An arginine, long, flexible and positively charged at its tip, projects from a helix of the target, an HTH GntR-type domain-containing protein. Around it lie further basic residues, several asparagines and a small nonpolar patch, a surface addressed here by a 70-residue helical minibinder. Every structure and binding outcome described was computed rather than measured.

Target sequence: MKFTVNDREPVYIQIIRNIKQKIVTGEIQKGERLPSRREMAVNINVNPNTVQKAYKEMEEMGIINTIKNNQSTITEDDNLISQIRKDLISEATDVFIEQMKAINVPIEEVKDIITKKYI

Starting binder sequence: NAALFLGPNGDEIFQQFYELFLEDLQELLEELAEAGDEEERAQIRSDIKDLIEEMRGIYEAYIAAKAAQQ

Computed backbone of the complex, before any changes:
Amino acid sequence: MKFTVNDREPVYIQIIRNIKQKIVTGEIQKGERLPSRREMAVNINVNPNTVQKAYKEMEEMGIINTIKNNQSTITEDDNLISQIRKDLISEATDVFIEQMKAINVPIEEVKDIITKKYI
Amino acid sequence: NAALFLGPNGDEIFQQFYELFLEDLQELLEELAEAGDEEERAQIRSDIKDLIEEMRGIYEAYIAAKAAQQ
Repeated sequence: MKFTVNDREPVYIQIIRNIKQKIVTGEIQKGERLPSRREMAVNINVNPNTVQKAYKEMEEMGIINTIKNNQSTITEDDNLISQIRKDLISEATDVFIEQMKAINVPIEEVKDIITKKYI
Repeated sequence: NAALFLGPNGDEIFQQFYELFLEDLQELLEELAEAGDEEERAQIRSDIKDLIEEMRGIYEAYIAAKAAQQ
């Protein structure tokens, strides 16, 4: 799997978010094997220790399970996957709402914009 | 990719790849020693070959980056 990193956030956070998104969309299935830390570092062109940090944090969150000497698979816990989806939604909407409030957009205008653009 | 090795930490980044390569190779060698049939051994040997070829490519990218910085 490949994606482009930016310099506005720590790279390991971008790796985790990308994996979470793929889990929620179904691009990565429950129990599916992730690339090795080495393979991921090559694929996204980042240093291996950054990938290692991302994988370790995902393991601590329960998002992945390490089954044999750095082989990692996606959790099969449906409750955790549901929470990942909720967290991704909240993260995006919190940023949006903060930005709208910063320029004093009234709630009725926010509702109207969302209705018109989302469809 | 040679760009990964061009920064001030290029040697350290290469060392990180080398250490992961050694870990993965060790695991494959242990699996080879424990393999129960020839089909499994043949697959493991193929995996070892692929690992070595990948590390060769990483080394070549590292050397190219070092040369560009001379």

That arginine was the target's Arg38. Each design was made from, and compared with, the best binder so far, called the baseline.

## Design 1: Position 24

Asp24, in the binder's first helix, formed a salt bridge with the target's Arg38. Versus the baseline, the Asp24→Asn variant was predicted to be a far weaker binder, and it had no reliable pose. Asparagine keeps nearly the same shape without the charge, so the ion pair probably mattered.

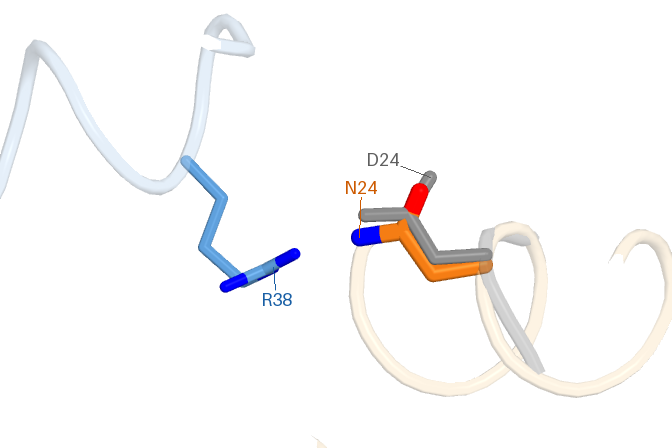
Asp24→Asn beside target Arg38, laid onto the earlier pose, with the old side chain gray, the new one orange and the target blue. Dashes in these pictures mark polar contacts in a single prediction; the text goes by what most predictions agree on, which may be fewer bonds.

## Design 2: Positions 4 and 31

The binder's Leu4, in its opening loop, lay against target Asn45 and Val46, while its first-helix Glu31 paired with target Lys68. Following Leu4→Glu and Glu31→Arg, the target was expected to be bound less well. No dependable placement emerged. A carboxylate may have suited the valine surface poorly, though the mutations were not separated.

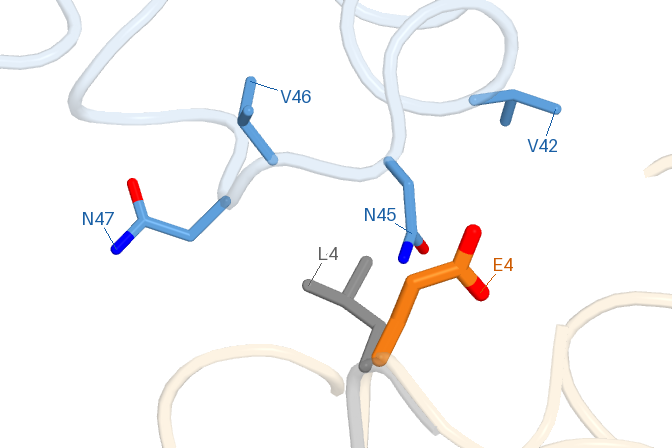
Leu4→Glu, laid onto the earlier pose, near target Val42, Asn45, Val46 and Asn47.

## Design 3: Positions 17 and 20

On the binder's first helix, Phe17 covered target Arg38, Ala41, Val42 and Pro48, and Leu20 met Arg37, Arg38 and Pro48. Given Phe17→His and Leu20→Phe, predicted binding dropped, and the pose became uncertain. Either a polar ring on this largely nonpolar patch or extra bulk beside it could have been responsible.

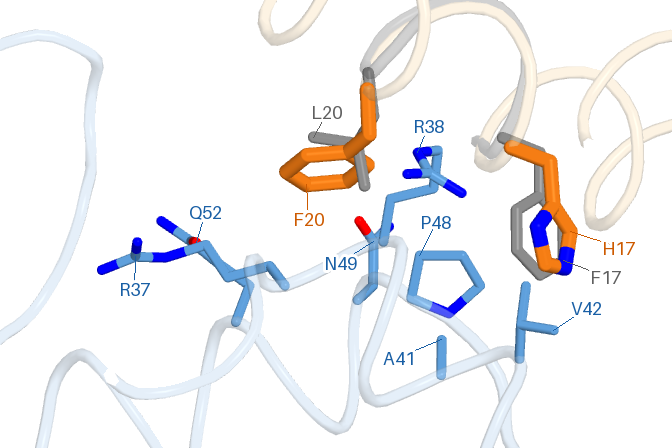
Phe17→His and Leu20→Phe among target Arg37, Arg38, Ala41, Val42 and Pro48.

## Design 4: Positions 26, 31 and 42

Gln26→Ser and Ala42→Lys altered binder residues without lasting target contacts, while Glu31→Arg replaced the partner of target Lys68. The predicted effect on binding was about nil. None of the new residues held a contact, although the binder's Glu27 gained a hydrogen bond to target Gln71. The Glu31 salt bridge thus seemed dispensable, casting suspicion on Leu4→Glu in design 2.

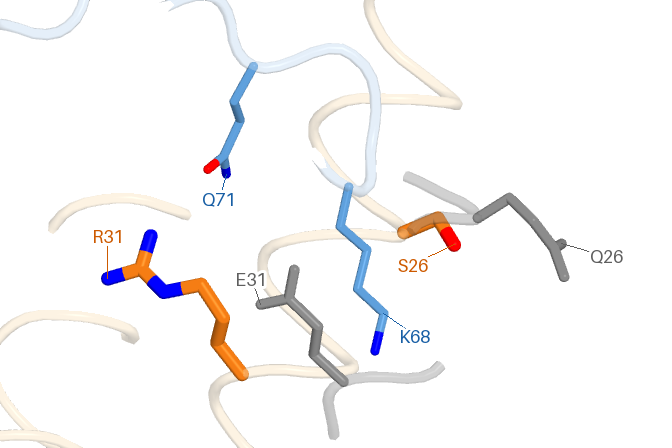
Glu31→Arg and Gln26→Ser with target Lys68 and Gln71.

## Design 5: Positions 13, 24 and 27

Ile13→Tyr, Asp24→Trp and Glu27→Gln changed first-helix residues that respectively rested on target Asn47, paired with Arg38, and grazed Lys68 and Asn69. The variant was predicted to be a much weaker binder than the baseline. It could not be placed with confidence. Losing the charge at 24 may have sufficed, as in design 1.

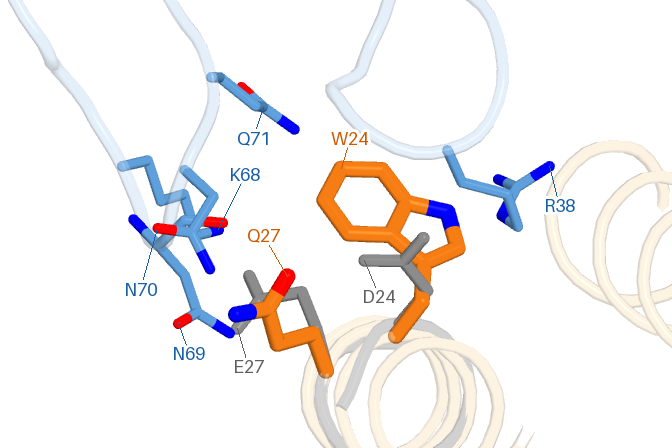
Asp24→Trp and Glu27→Gln, laid onto the earlier pose, near target Arg38, Lys68, Asn69 and Asn70.

## Design 6: Positions 17, 27 and 54

The binder's Phe17 occupied the nonpolar patch, Glu27 skimmed target Lys68 and Asn69, and second-helix Glu54 lay along target Arg38 in a salt bridge. Following Phe17→Tyr, Glu27→Asp and Glu54→Asp, the target was expected to be held more weakly. With no trustworthy pose, a poorly accommodated hydroxyl and a shortened reach to Arg38 both remained plausible causes.

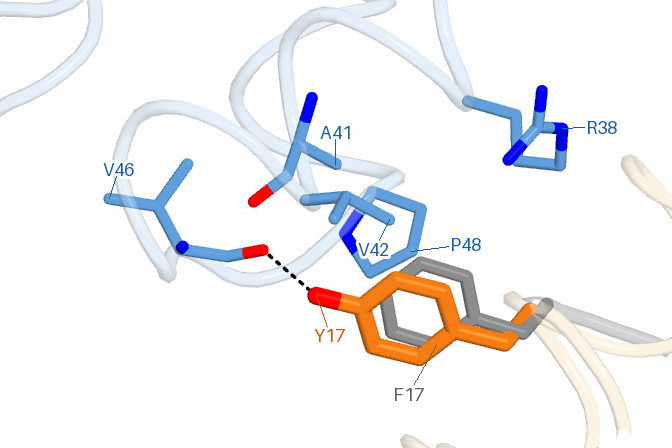
Phe17→Tyr beside target Arg38, Ala41, Val42, Val46 and Pro48.

## Design 7: Positions 2 and 31

The binder's loop residue Ala2 had no steady partner, and Glu31 paired with target Lys68. Given Ala2→Ile and Glu31→Asn, predicted binding rose, and this became the baseline.

Ile2 stayed unengaged, but Asn31 hydrogen-bonded to target Asn69. The binder's Glu27 and Glu54 gained hydrogen bonds to target Asn70 and Ser36, respectively. A short amide, able to donate and accept, may have suited this polar loop, though its contribution was not isolated.

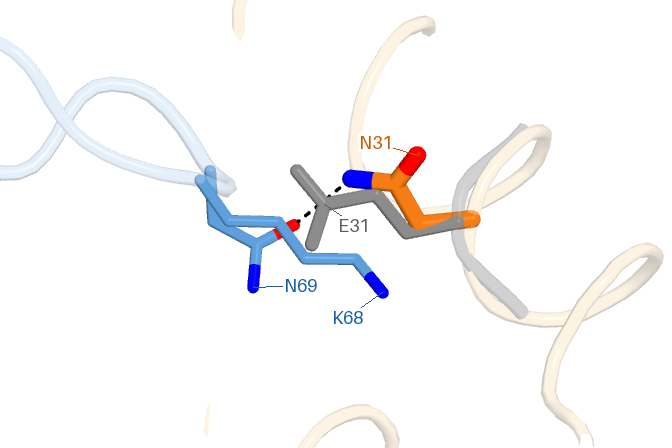
Glu31→Asn near target Lys68 and Asn69, with the old binder laid onto the new pose.

## Design 8: Position 46

Ser46→Gln changed a second-helix residue that made no regular contact with the target. Computed binding showed no clear movement, and the baseline stood. Glutamine also found no partner, as befitted a position outside the interface.

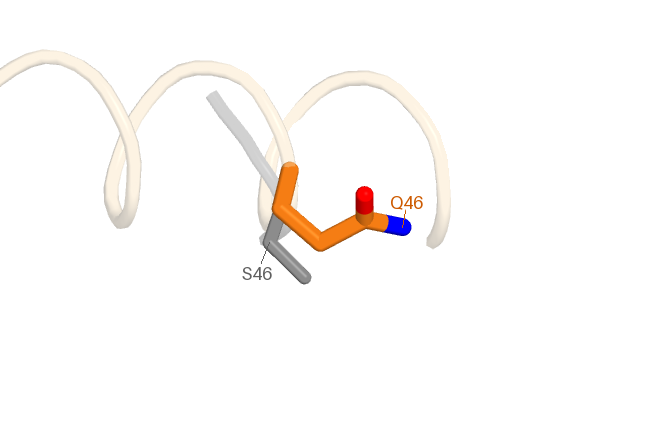
Ser46→Gln, with no target residue close enough to be drawn.

## Design 9: Position 16

The binder's Gln16 leaned on target Pro48 and Asn49 and hydrogen-bonded to the latter's backbone. The Gln16→Ser variant was predicted to be about as good a binder as the baseline, and was not kept. Serine still touched Pro48 and hydrogen-bonded to target Asn47 and Asn49, while the binder's Glu54 lost its bond to Ser36. Apparently either polar side chain could serve here.

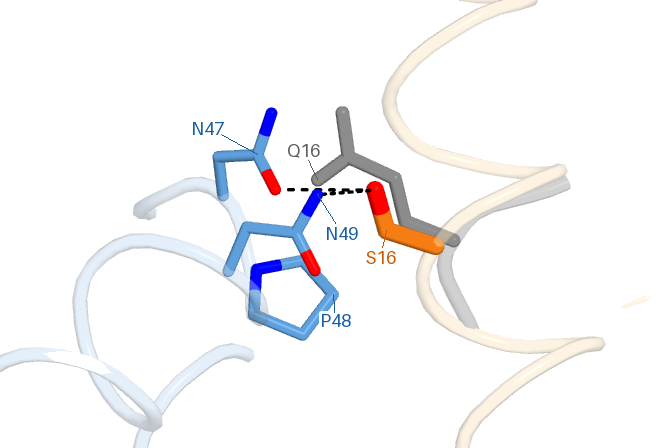
Gln16→Ser beside target Asn47, Pro48 and Asn49.

## Design 10: Positions 17 and 20

Phe17→Trp and Leu20→Ala replaced the binder's nonpolar pair lying across target Arg38 and Pro48. Following these mutations, the target was expected to be bound less well.

Trp17 retained those partners but missed Ala41 and Val42, while Ala20 kept Arg38, gained a backbone hydrogen bond to Arg37 and left Pro48. Contacts from the binder's Gln16, Glu54 and Ile58 were also lost. The large-and-small pairing probably fitted the surface less snugly.

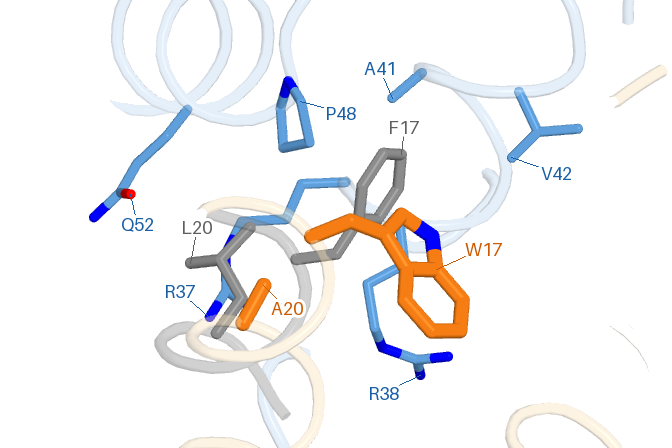
Phe17→Trp and Leu20→Ala among target Arg37, Arg38, Ala41, Val42 and Pro48.

## Design 11: Position 47

Asp47, in the binder's second helix, only brushed target Asn69 and Gln71. Given Asp47→Ala, predicted binding rose, and the mutation was carried forward.

Ala47 settled against Asn69, the binder's Leu28 met target Asn70, and its Asn31 bonded to the backbone of Lys68. Meanwhile Leu20 lost target Arg37 and Asp24 lost Asn70. Replacing a carboxylate that lacked a firm partner with a small, helix-favoring methyl probably let this target loop nestle closer.

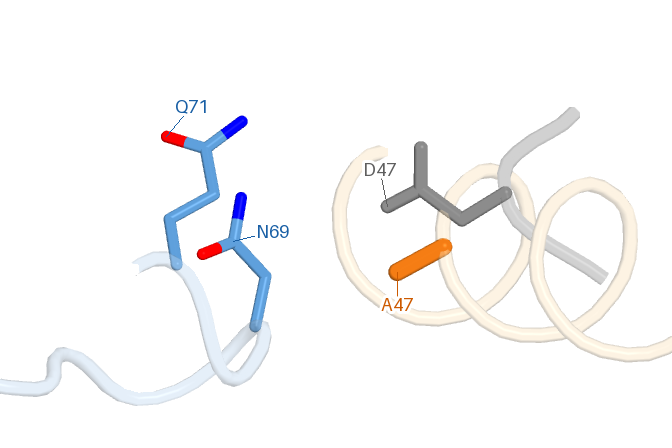
Asp47→Ala beside target Asn69 and Gln71.

## Design 12: Positions 1 and 24

The binder's Asn1 hydrogen-bonded to the backbone of target Val42, and Asp24 now bridged both Arg37 and Arg38. With Asn1→Tyr and Asp24→Gln, computed binding moved sharply downward.

Tyr1 rested on Val42, and Gln24 hydrogen-bonded to Arg38 and, through a backbone bond, to Asn70. Other contacts shifted, with the binder's Ile13 leaving target Asn47 and Leu20 leaving Pro48. As in design 1, a neutral amide seemed a poor substitute for the charge.

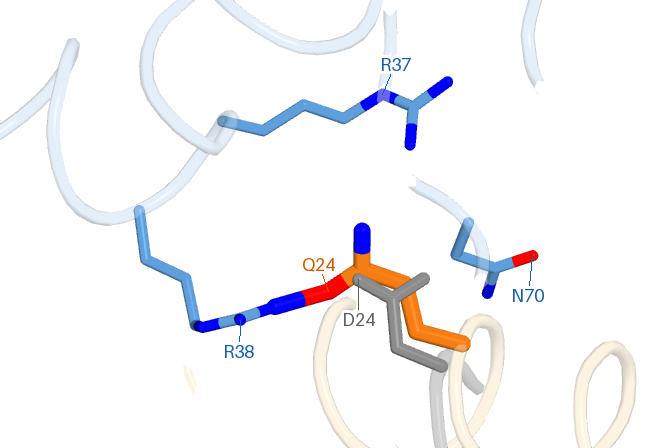
Asp24→Gln with target Arg37, Arg38 and Asn70.

## Design 13: Positions 4 and 13

The binder's Leu4 lay on target Val42, Asn45 and Val46, and Ile13 on Asn47. Versus the baseline, the variant with Leu4→Thr and Ile13→Met was predicted to be the weaker binder.

Met13 reached Val46 as well as Asn47, but Thr4 merely grazed Val42 and Asn45. The binder's Asn1 and Gln16 lost their hydrogen bonds to the target backbone. Threonine was perhaps too short and polar to seat the opening loop.

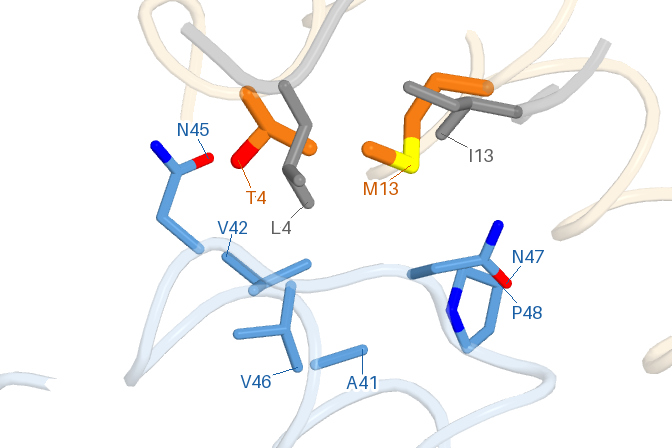
Leu4→Thr and Ile13→Met near target Val42, Asn45, Val46 and Asn47.

## Design 14: Positions 27 and 61

The binder's Glu27 hydrogen-bonded to target Asn70, whereas second-helix Ala61 had no stable contact. Following Glu27→Arg and Ala61→Met, the target was expected to be bound better, and both mutations entered the baseline.

Arg27 scarcely reached target Thr66 and Asn70, but Met61 lay against Val42, and the binder's Leu4 gained a backbone hydrogen bond to Asn45. Methionine's longer nonpolar reach was the likelier benefit, although it was not tried alone.

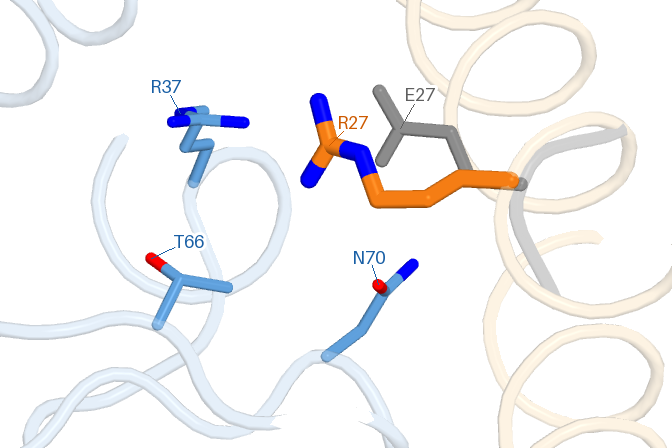
Glu27→Arg near target Arg37, Thr66 and Asn70.

## Design 15: Positions 13, 44 and 54

The binder's Ile13 touched target Asn47, and second-helix Ile44 grazed Lys68. Its Glu54 engaged target Ser36 and Arg38 while lying near the like-charged Glu39. Given Ile13→Gln, Ile44→Val and Glu54→Arg, predicted binding dropped steeply, leaving no credible pose. Charge reversal beside Arg38 was the most plausible cause among the three.

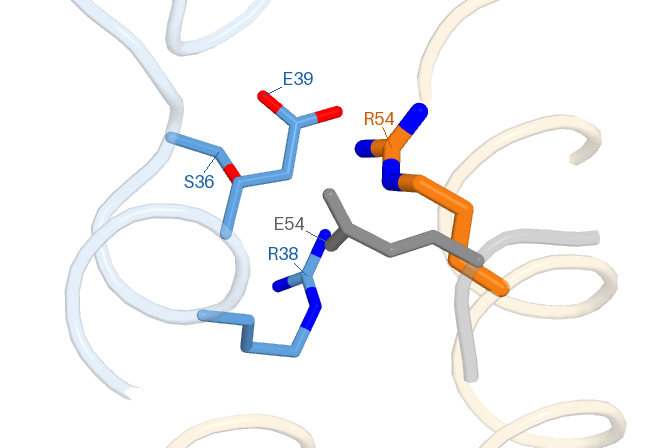
Glu54→Arg beside target Ser36, Arg38 and Glu39.

## Design 16: Positions 13, 15 and 17

Ile13→Asn, Gln15→Arg and Phe17→Leu changed first-helix residues that respectively touched target Asn47, made no steady contact, and covered the nonpolar patch. Computed binding moved upward, and all three were kept.

Asn13 met target Pro48, Arg15 remained free, and Leu17 lay on Arg38 and Pro48. The binder's Leu4 gained contact with Ala41 and Val42, which Phe17 had covered, and Glu54 packed along Arg38. The smaller leucine may have made room for its neighbors, but credit could not be divided.

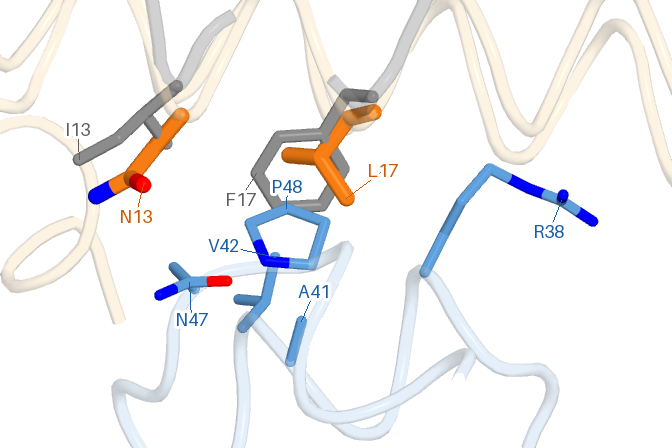
Phe17→Leu and Ile13→Asn among target Arg38, Ala41, Val42, Asn47 and Pro48.

## What the predictions favor

Design 16 was the overall best, with a confidently modelled interface and predicted binding far above that of the starting binder.

Final sequence: NIALFLGPNGDENFRQLYELFLEDLQRLLENLAEAGDEEERAQIRSAIKDLIEEMRGIYEMYIAAKAAQQ

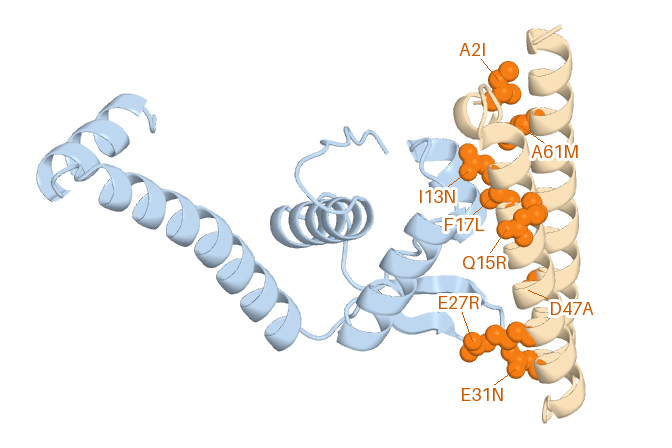
The final complex, with the target pale blue, the binder pale orange and side chains that differ from the start as orange spheres.

The predictions favored acidic partners for the target's arginines: binder Asp24 between Arg37 and Arg38, and Glu54 beside Arg38 and Ser36. Around these they favored aliphatic side chains, with binder Leu17 and Leu20 over target Arg38 and Pro48, Leu4 on Ala41, Val42 and Val46, and Met61 on Val42. The target's Lys68 to Asn70 stretch suited the binder's small Ala47, nonpolar Leu28 and hydrogen-bonding Asn31. Binder position 16 accepted either glutamine or serine.

The clearest thing to avoid was removing the charge at binder position 24. Shortening or reversing the acid at 54, a polar residue at 4, a polar or larger ring at 17, and resizing Leu20 were also disfavored, though each was seen only alongside other mutations.